# Nanobody edits at the surface of a Verrucomicrobiota response regulator

The binder, a nanobody, covered a helical face of a Verrucomicrobiota response regulator and the adjoining loops, a surface mixing hydrophobic and charged side chains. All structures and outcomes here were computed, so they predict binding rather than measure it.

Target sequence: MNKRKILVIDDEEGFTRLVKLNLEKTGRFEVKAENDALRCLQTARDFQPDLILLDIVMPGKDGGEVLAELQQDLALKDVPVIFLTATVTLKGVEAQGGFIRDMPFLAKPVDPKTLVRRIEEELEHSGR

Starting nanobody, numbered sequentially rather than by an antibody scheme: EVQLVESGGGLVQAGGSLRLSCVASGITISGSLLAWYRQPPGNERDWVATIWGDSPVVADSVKGRFTVSRDNAKNTLYLQMNSLEPEDTATYYCWDITRKIWGQGTLVTVSS

In silico complex, binder last:
């Protein structure tokens, strides 16, 4: 089984480094971090991720704006995206079926095991 | 109300050590995503260290010298700073990543 490619887009460098470390130590993922919302599209094109973890609140360009750019790109529009948000608890996520505006999401701070499980579920749903 | 209060700063000679504390109130730190940032005089804030669950990470510039940890019983985040250099001179801030809340800061001055 080939490693799945995960792009994490979040302005918090410490968090993206920890996501990378925790996901890669499972042996199942290759992770690229992007801390600059203005570079997200170029980084995604270069990396060709299987899934994107996308922070909602970022300086310069919010997650909704980044999503809009990804959805207009022919190579990237079908890549599953999970939003990361501080405003929803894990119970809130489950009660809403894990969606905000029809997009999957995870509440921060999510533990690493929950993050891995959610990523694998979304990759399965998308056929990746 | 969530408050983050840093302490432990001071004047230290190059090669010395300091341990900074960030005491949290209004939250339990085990459920928080917390970081240390520093602001050198006349510069922007730079990331120093983050802890997520049991996973710590530090910036490359302080790797091998600084360690981040927490004590859940004391609701306190720590930054252990060893082998201090003059360029480590800065105001050090505790940062709650989830809630976007800064502490007041504690000044560290490293003399040559």
């Amino acid at each position: 089984m080939n490693k799945r490619k995960i792009l994490v887009i979040d302005d918090e460098e410490g968090f993206t480094r920890l996501v990378k470390l925790n996901l890669e130590k499972t042996g199942r993922f290759e992770v690229k971090a992007e801390n600059d919302a203005l570079r997200c599209l170029q980084t995604a094109r270069d990396f060709q991720p299987d899934l994107i973890l996308l922070d909602i609140v970022m300086p310069g360009k919010d997650g909704g704006e980044v999503l809009a750019e990804l959805q207009q790109d022919l190579a990237l529009k079908d890549v599953p995206v999970i939003f990361l948000t501080a405003t929803v608890t894990l119970k809130g996520v489950e009660a809403q079926g894990g969606f905000i505006r029809d997009m999957p999401f995870l509440a921060k701070p999510v533990d690493p095991k929950t993050l891995v499980r959610r990523i694998e579920e979304e990759l399965e749903h998308s056929g990746r | 109300e969530v408050q983050l209060v840093e302490s432990g700063g001071g004047l230290v000679q190059a090669g010395g050590s300091l341990r900074l504390s960030c005491v949290a109130s209004g939250i339990t730190i085990s459920g928080s995503l917390l970081a240390w940032y520093r602001q050198p005089p006349g510069n922007e804030r730079d990331w120093v260290a983050t802890i997520w669950g049991d996973s710590p990470v530090v910036a490359d510039s302080v790797k091998g010298r600084f360690t981040v940890s927490r004590d859940n019983a004391k609701n306190t985040l720590y930054l252990q700073m060893n082998s201090l250099e003059p360029e480590d001179t800065a105001t050090y801030y505790c940062w709650d990543i989830t809630r976007k809340i800064w502490g007041q800061g504690t000044l560290v001055t490293v003399s040559s």

Initially, binder CDR2 lay against the target helix bearing Phe15 and Leu18, while CDR3 met target Glu12 and Ala86. Each variant was made from the best design so far, called the working design, and compared with it.

## CDR2 and the target helix

The first variant combined W52F, P56A and V58Y in CDR2. Trp52 had packed against target Phe15, Leu18, Val19, Asn22, Val110, Asp111, Pro112 and Leu115 and hydrogen-bonded to the Val110 backbone; Pro56 and Val58 grazed target Leu18 and Arg17, respectively. Following these edits, predicted binding was reduced. Tyr58 gained a backbone hydrogen bond to target Arg17, but Phe52 touched only the Pro109–Asp111 loop. Lost helix packing may have contributed, as may repulsion between binder Lys63 and target Arg17, now close together.

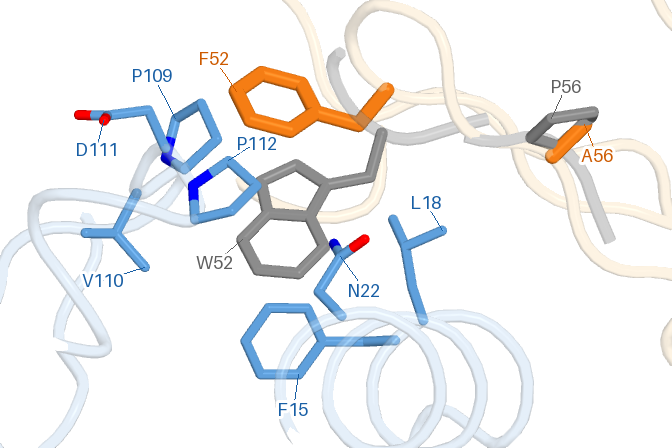
W52F and P56A near target Phe15, Leu18 and Val110, with old side chains gray, new ones orange and target residues blue. Dashes in these pictures mark polar contacts in a single prediction; some don't hold up in repeat predictions, and the text doesn't count them.

T50V changed a CDR2 threonine resting on target Gly14 and Leu18. This variant was predicted to perform far worse than the working design. No reliable binding arrangement emerged. Valine is similar in size, so the hydroxyl may have mattered, though the contacts did not show why.

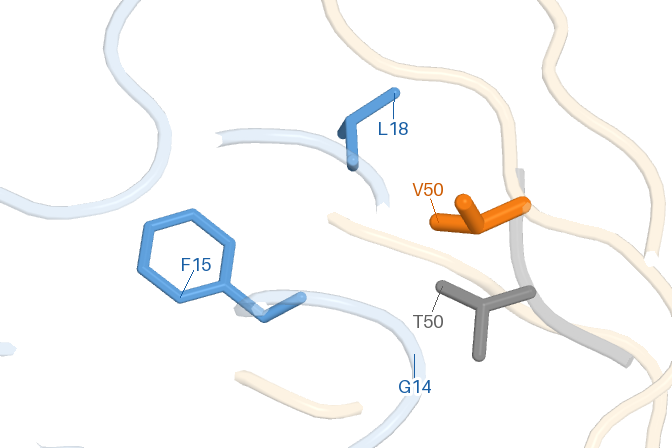
T50V beside target Gly14, Phe15 and Leu18.

## CDR3, CDR2 and the target loops

T98Q lengthened a CDR3 side chain that lay against target Ala86. The edit was predicted to make the binder more potent and was kept. Gln98 packed against target Lys108 and Pro109 instead, suggesting that this loop offered a better resting place.

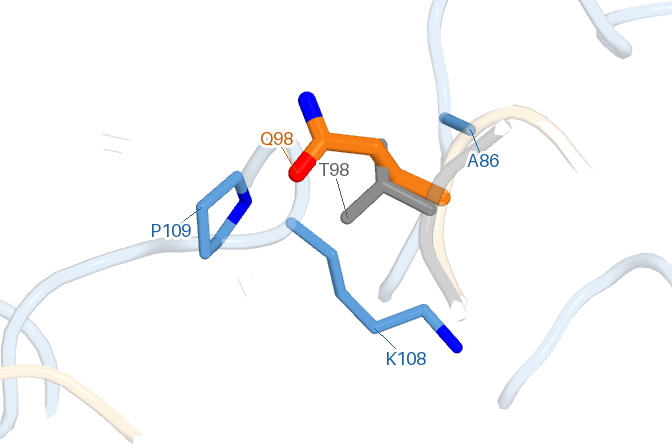
T98Q with target Ala86, Lys108 and Pro109.

W52Y replaced the tryptophan bridging the target's helix and Val110 loop. Following this edit, predicted binding was sharply reduced. The model could not place the binder with confidence. Tyrosine's single ring probably could not substitute for the broad indole and its hydrogen-bonding NH.

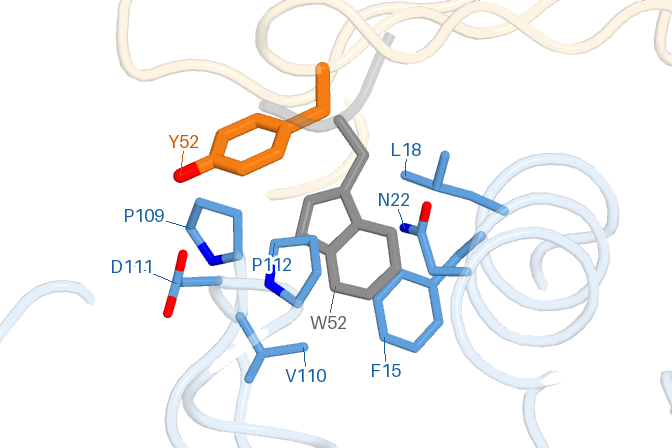
W52Y among target Phe15, Leu18, Asn22 and Val110.

G53L and P56A altered a CDR2 glycine with no stable target contact and the proline brushing target Leu18. The variant performed better in the prediction and became the working design. Leu53 reached target Asp111, while Ala56 still only brushed Leu18. The added packing may have outweighed contacts lost by binder Leu33 (target Pro109) and Trp52 (target Asp111 and Leu115), but neither edit was tested alone.

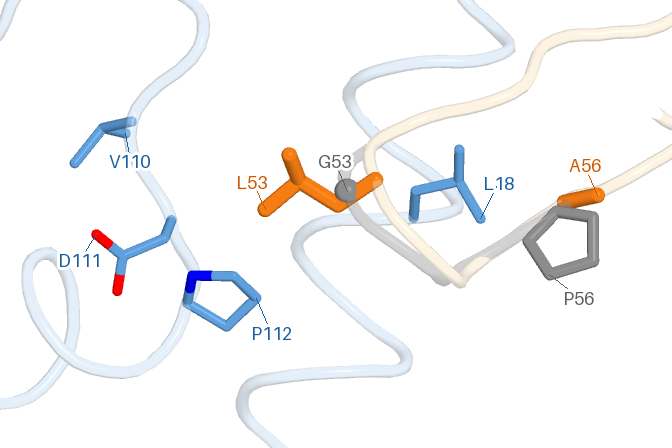
G53L and P56A near target Leu18, Asp111 and Pro112.

S32K and I97K replaced a CDR1 serine skimming target Pro109 and a CDR3 isoleucine packed against target Glu12. Together they were predicted to leave the binder far less potent. No dependable model of the complex resulted, so the cause remained unclear; a nearby target acid was evidently no guarantee that added lysines would help.

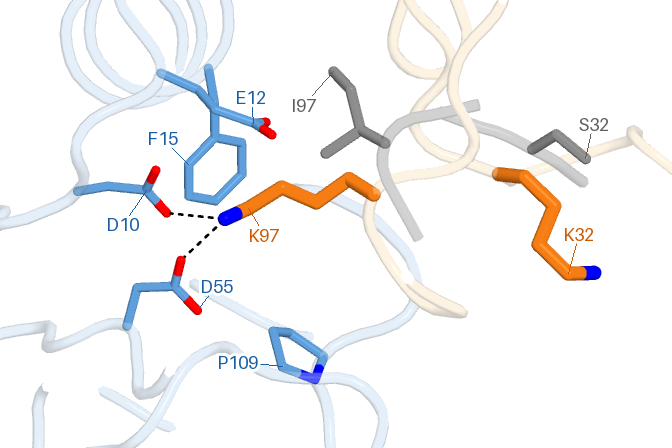
I97K and S32K near target Asp10, Glu12, Asp55 and Pro109.

## The patch around target Phe15

W52F and L53V shrank the bridging tryptophan and the leucine touching target Asp111. Following these edits, computed binding was greatly reduced. Phe52 touched only target Pro109, and Val53 had no lasting contact. The smaller side chains apparently could not span this surface.

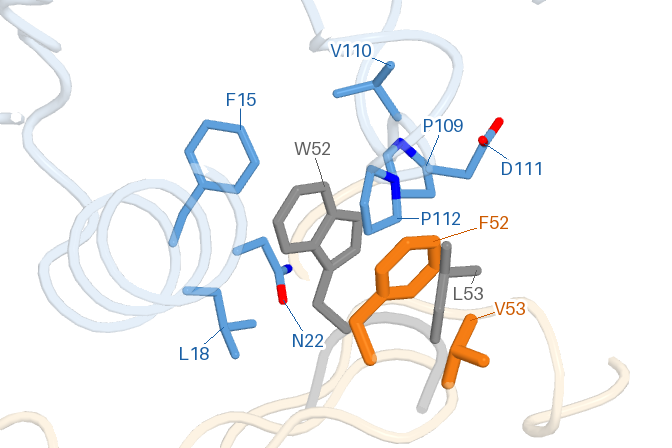
W52F and L53V with target Phe15, Leu18, Pro109 and Asp111.

L33F enlarged the CDR1 leucine lying on target Phe15. The variant was predicted to perform much worse than the working design. Phe33 added contacts with target Leu18 and Pro109, but binder Trp52 lost target Phe15 and Val19 while regaining Asp111. The new ring probably crowded the tryptophan out of position.

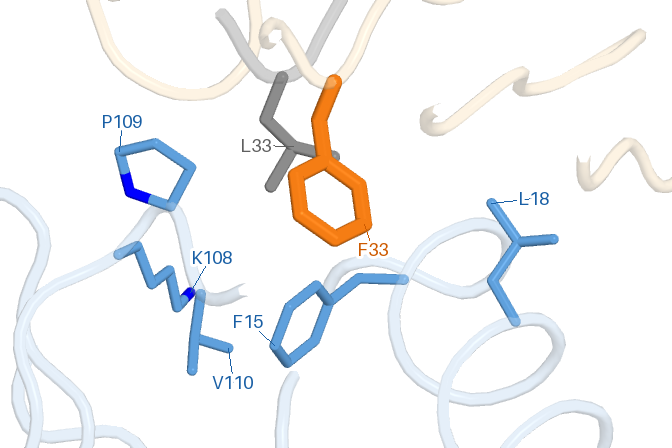
L33F beside target Phe15, Leu18 and Pro109.

## CDR3 and target Glu12

I97R and Q98F replaced the isoleucine on target Glu12 and the glutamine that packed against target Lys108 and Pro109 and hydrogen-bonded to the Lys108 backbone. The pair was predicted to make the binder much less potent. Arg97 formed salt bridges with target Asp10 and Glu12, and Phe98 kept the packing without the hydrogen bond. However, binder Tyr37 lost its hydrogen bond to target Glu12, and Trp52 lost target Val19 and Asn22. The added bulk may have shifted the interface.

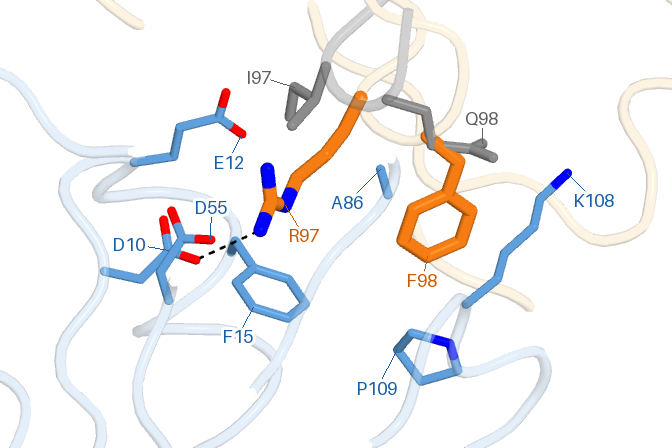
Q98F and I97R near target Asp10, Glu12, Lys108 and Pro109.

I97S, Q98V and K100R changed the same two residues plus a CDR3 lysine that grazed target Glu12. Following these edits, predicted binding was enhanced, and all were carried forward. Ser97 hydrogen-bonded to target Glu12 as binder Tyr37 lost its own bond there. Val98 packed against target Pro109, and Arg100 lightly touched target Glu12 and Val57. A compact hydrogen-bond donor may have suited the carboxylate, though no edit could be credited separately.

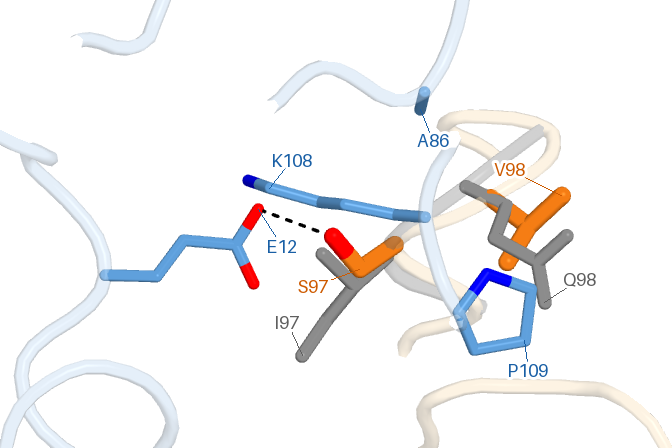
Q98V and I97S with target Glu12, Lys108 and Pro109.

S97Y and R100V replaced that hydrogen-bonding serine and the lightly engaged arginine. The variant performed far worse in the prediction. Tyr97 merely packed against target Glu12, and Val100 made no persistent contact. Binder Tyr37 regained its bond to Glu12, but Trp95 lost its own, and Trp52 left target Asn22. The large ring perhaps disturbed the polar arrangement around Glu12.

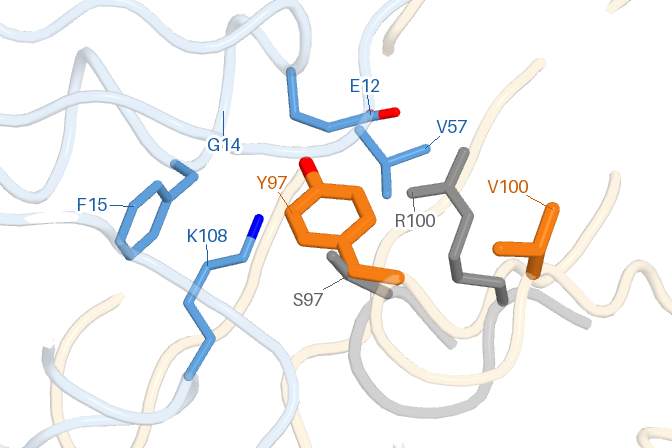
S97Y and R100V near target Glu12, Phe15 and Val57.

## CDR1, CDR2 and the helix edge

L33S, W52M and A56S changed the leucine on target Phe15, the bridging tryptophan and the alanine grazing target Leu18. They were predicted to render the binder far less potent. Ser33 lost contact, Ser56 still grazed Leu18, and Met52 reached only target Phe15, Leu18 and Pro109, without the backbone hydrogen bond. A new salt bridge from binder Arg100 to target Asp11 apparently could not offset the thinner hydrophobic cover.

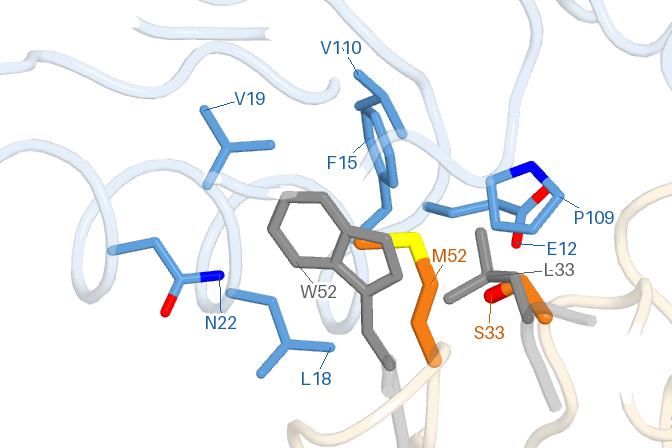
W52M and L33S around target Phe15, Leu18 and Val19.

S55M and V58E replaced a CDR2 serine hydrogen-bonded to target Asn22 and the valine brushing target Arg17. Following these edits, modelled binding fell steeply. Met55 packed against target Asn22 and Pro112, while Glu58 formed no salt bridge with Arg17. Binder Trp52 lost its Asn22 contact and its bond to target Val110, suggesting that methionine had displaced it.

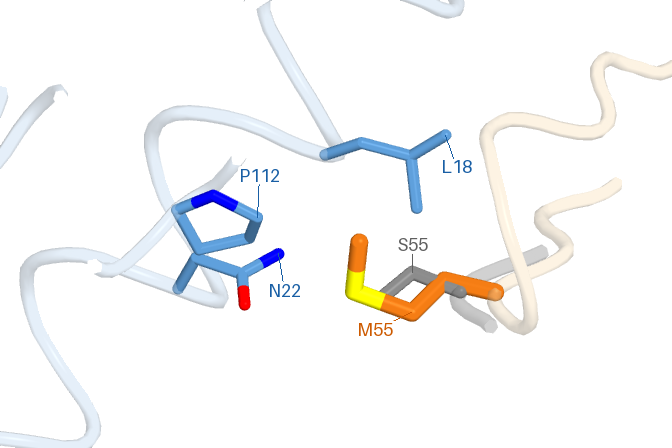
S55M with target Leu18, Asn22 and Pro112.

## The target's Ala86 and Pro109 regions

L53M and V98P changed the residues resting on target Asp111 and Pro109, respectively. The variant was predicted to outperform the working design and replaced it. Met53 spread across target Pro109, Asp111 and Pro112. Pro98 packed against target Lys108 and Pro109, with backbone hydrogen bonding to target Thr87 and Val88. Binder Trp52 also regained target Asp111, and Arg100 reached target Ala86. Methionine's flexibility, proline's restraint of CDR3, or both may have improved the fit.

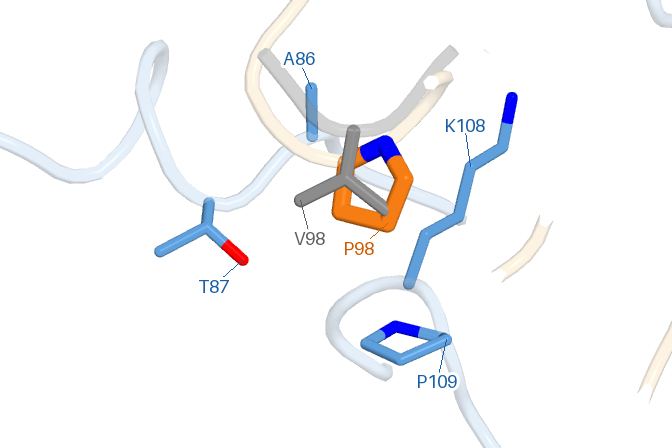
V98P beside target Ala86, Thr87, Lys108 and Pro109.

R99T replaced a CDR3 arginine at the fringe of target Val88. The edit was predicted to leave the binder about equally potent and was not kept. Thr99 touched Val88 just as lightly, suggesting that this side chain contributed little.

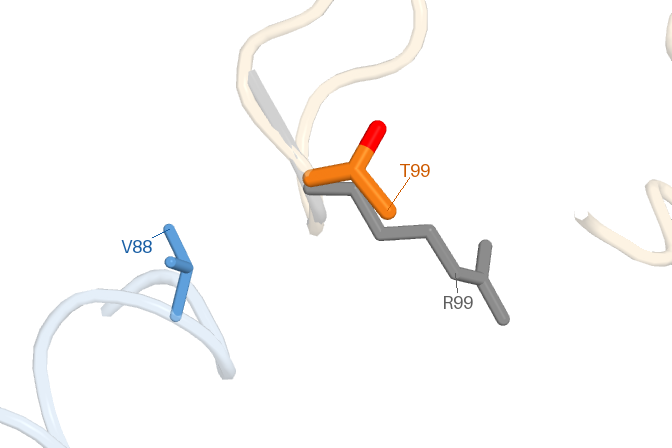
R99T next to target Val88.

S32Y, W52D and S97G replaced the serine skimming target Pro109, the bridging tryptophan and the serine bonded to target Glu12. Following these edits, predicted binding was severely reduced. Tyr32 found no stable contact, Asp52 touched only target Leu18, and Gly97 lacked the hydrogen bond. Putting a small acid on a largely hydrophobic patch was probably costly, though its effect was not isolated.

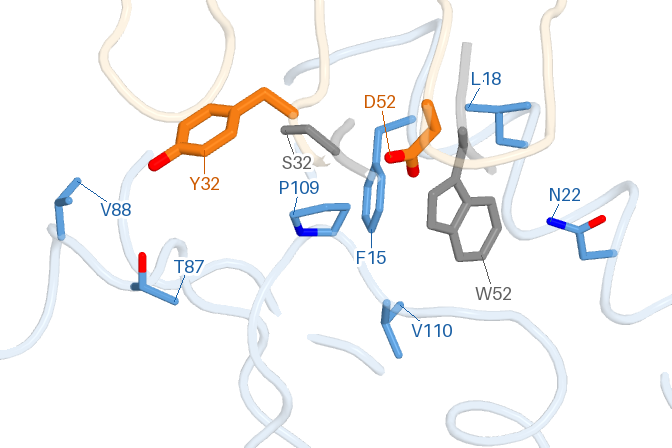
W52D and S32Y near target Phe15, Leu18, Pro109 and Val110.

## What the predictions favored

The best design carried G53M, P56A, I97S, T98P and K100R. It was predicted to bind far better than the starting nanobody, with a confidently modelled interface.

Final sequence: EVQLVESGGGLVQAGGSLRLSCVASGITISGSLLAWYRQPPGNERDWVATIWMDSAVVADSVKGRFTVSRDNAKNTLYLQMNSLEPEDTATYYCWDSPRRIWGQGTLVTVSS

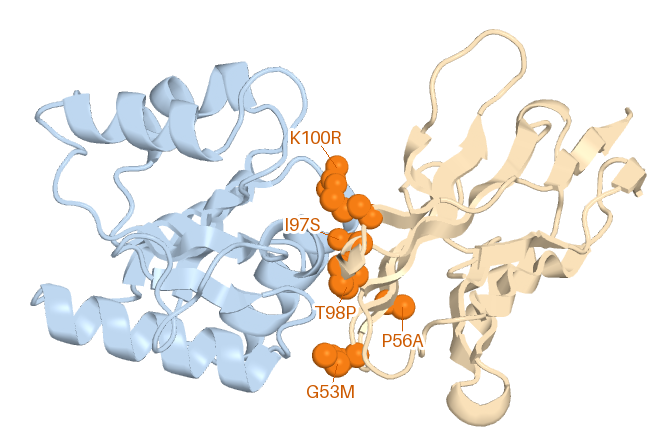
The final complex, with the target pale blue, the binder pale orange and side chains differing from the start as orange spheres.

The predictions favored tryptophan at binder position 52, spanning the target's Phe15 helix and Val110 loop; every variant replacing it fared worse. Around it, they favored Leu33 on target Phe15, Thr50 on Gly14 and Leu18, a small hydrogen-bonding Ser55 at Asn22, and a long hydrophobic residue at 53 over Asp111. Binder Trp47, Val57 and Asp60, never edited, covered target Arg17, the aspartate through a salt bridge.

In CDR3, the favored arrangement had Trp95 and a small polar residue at 97 hydrogen-bonding to target Glu12, Pro98 against target Lys108 and Pro109, and Arg100 near target Ala86, although the edits behind it were tested only in combinations. Position 99 tolerated threonine. The predictions argued against valine at 50, bulk at 33 and, less certainly, large residues at 55 or 97, and against adding salt bridges at the expense of the packing around binder Trp52.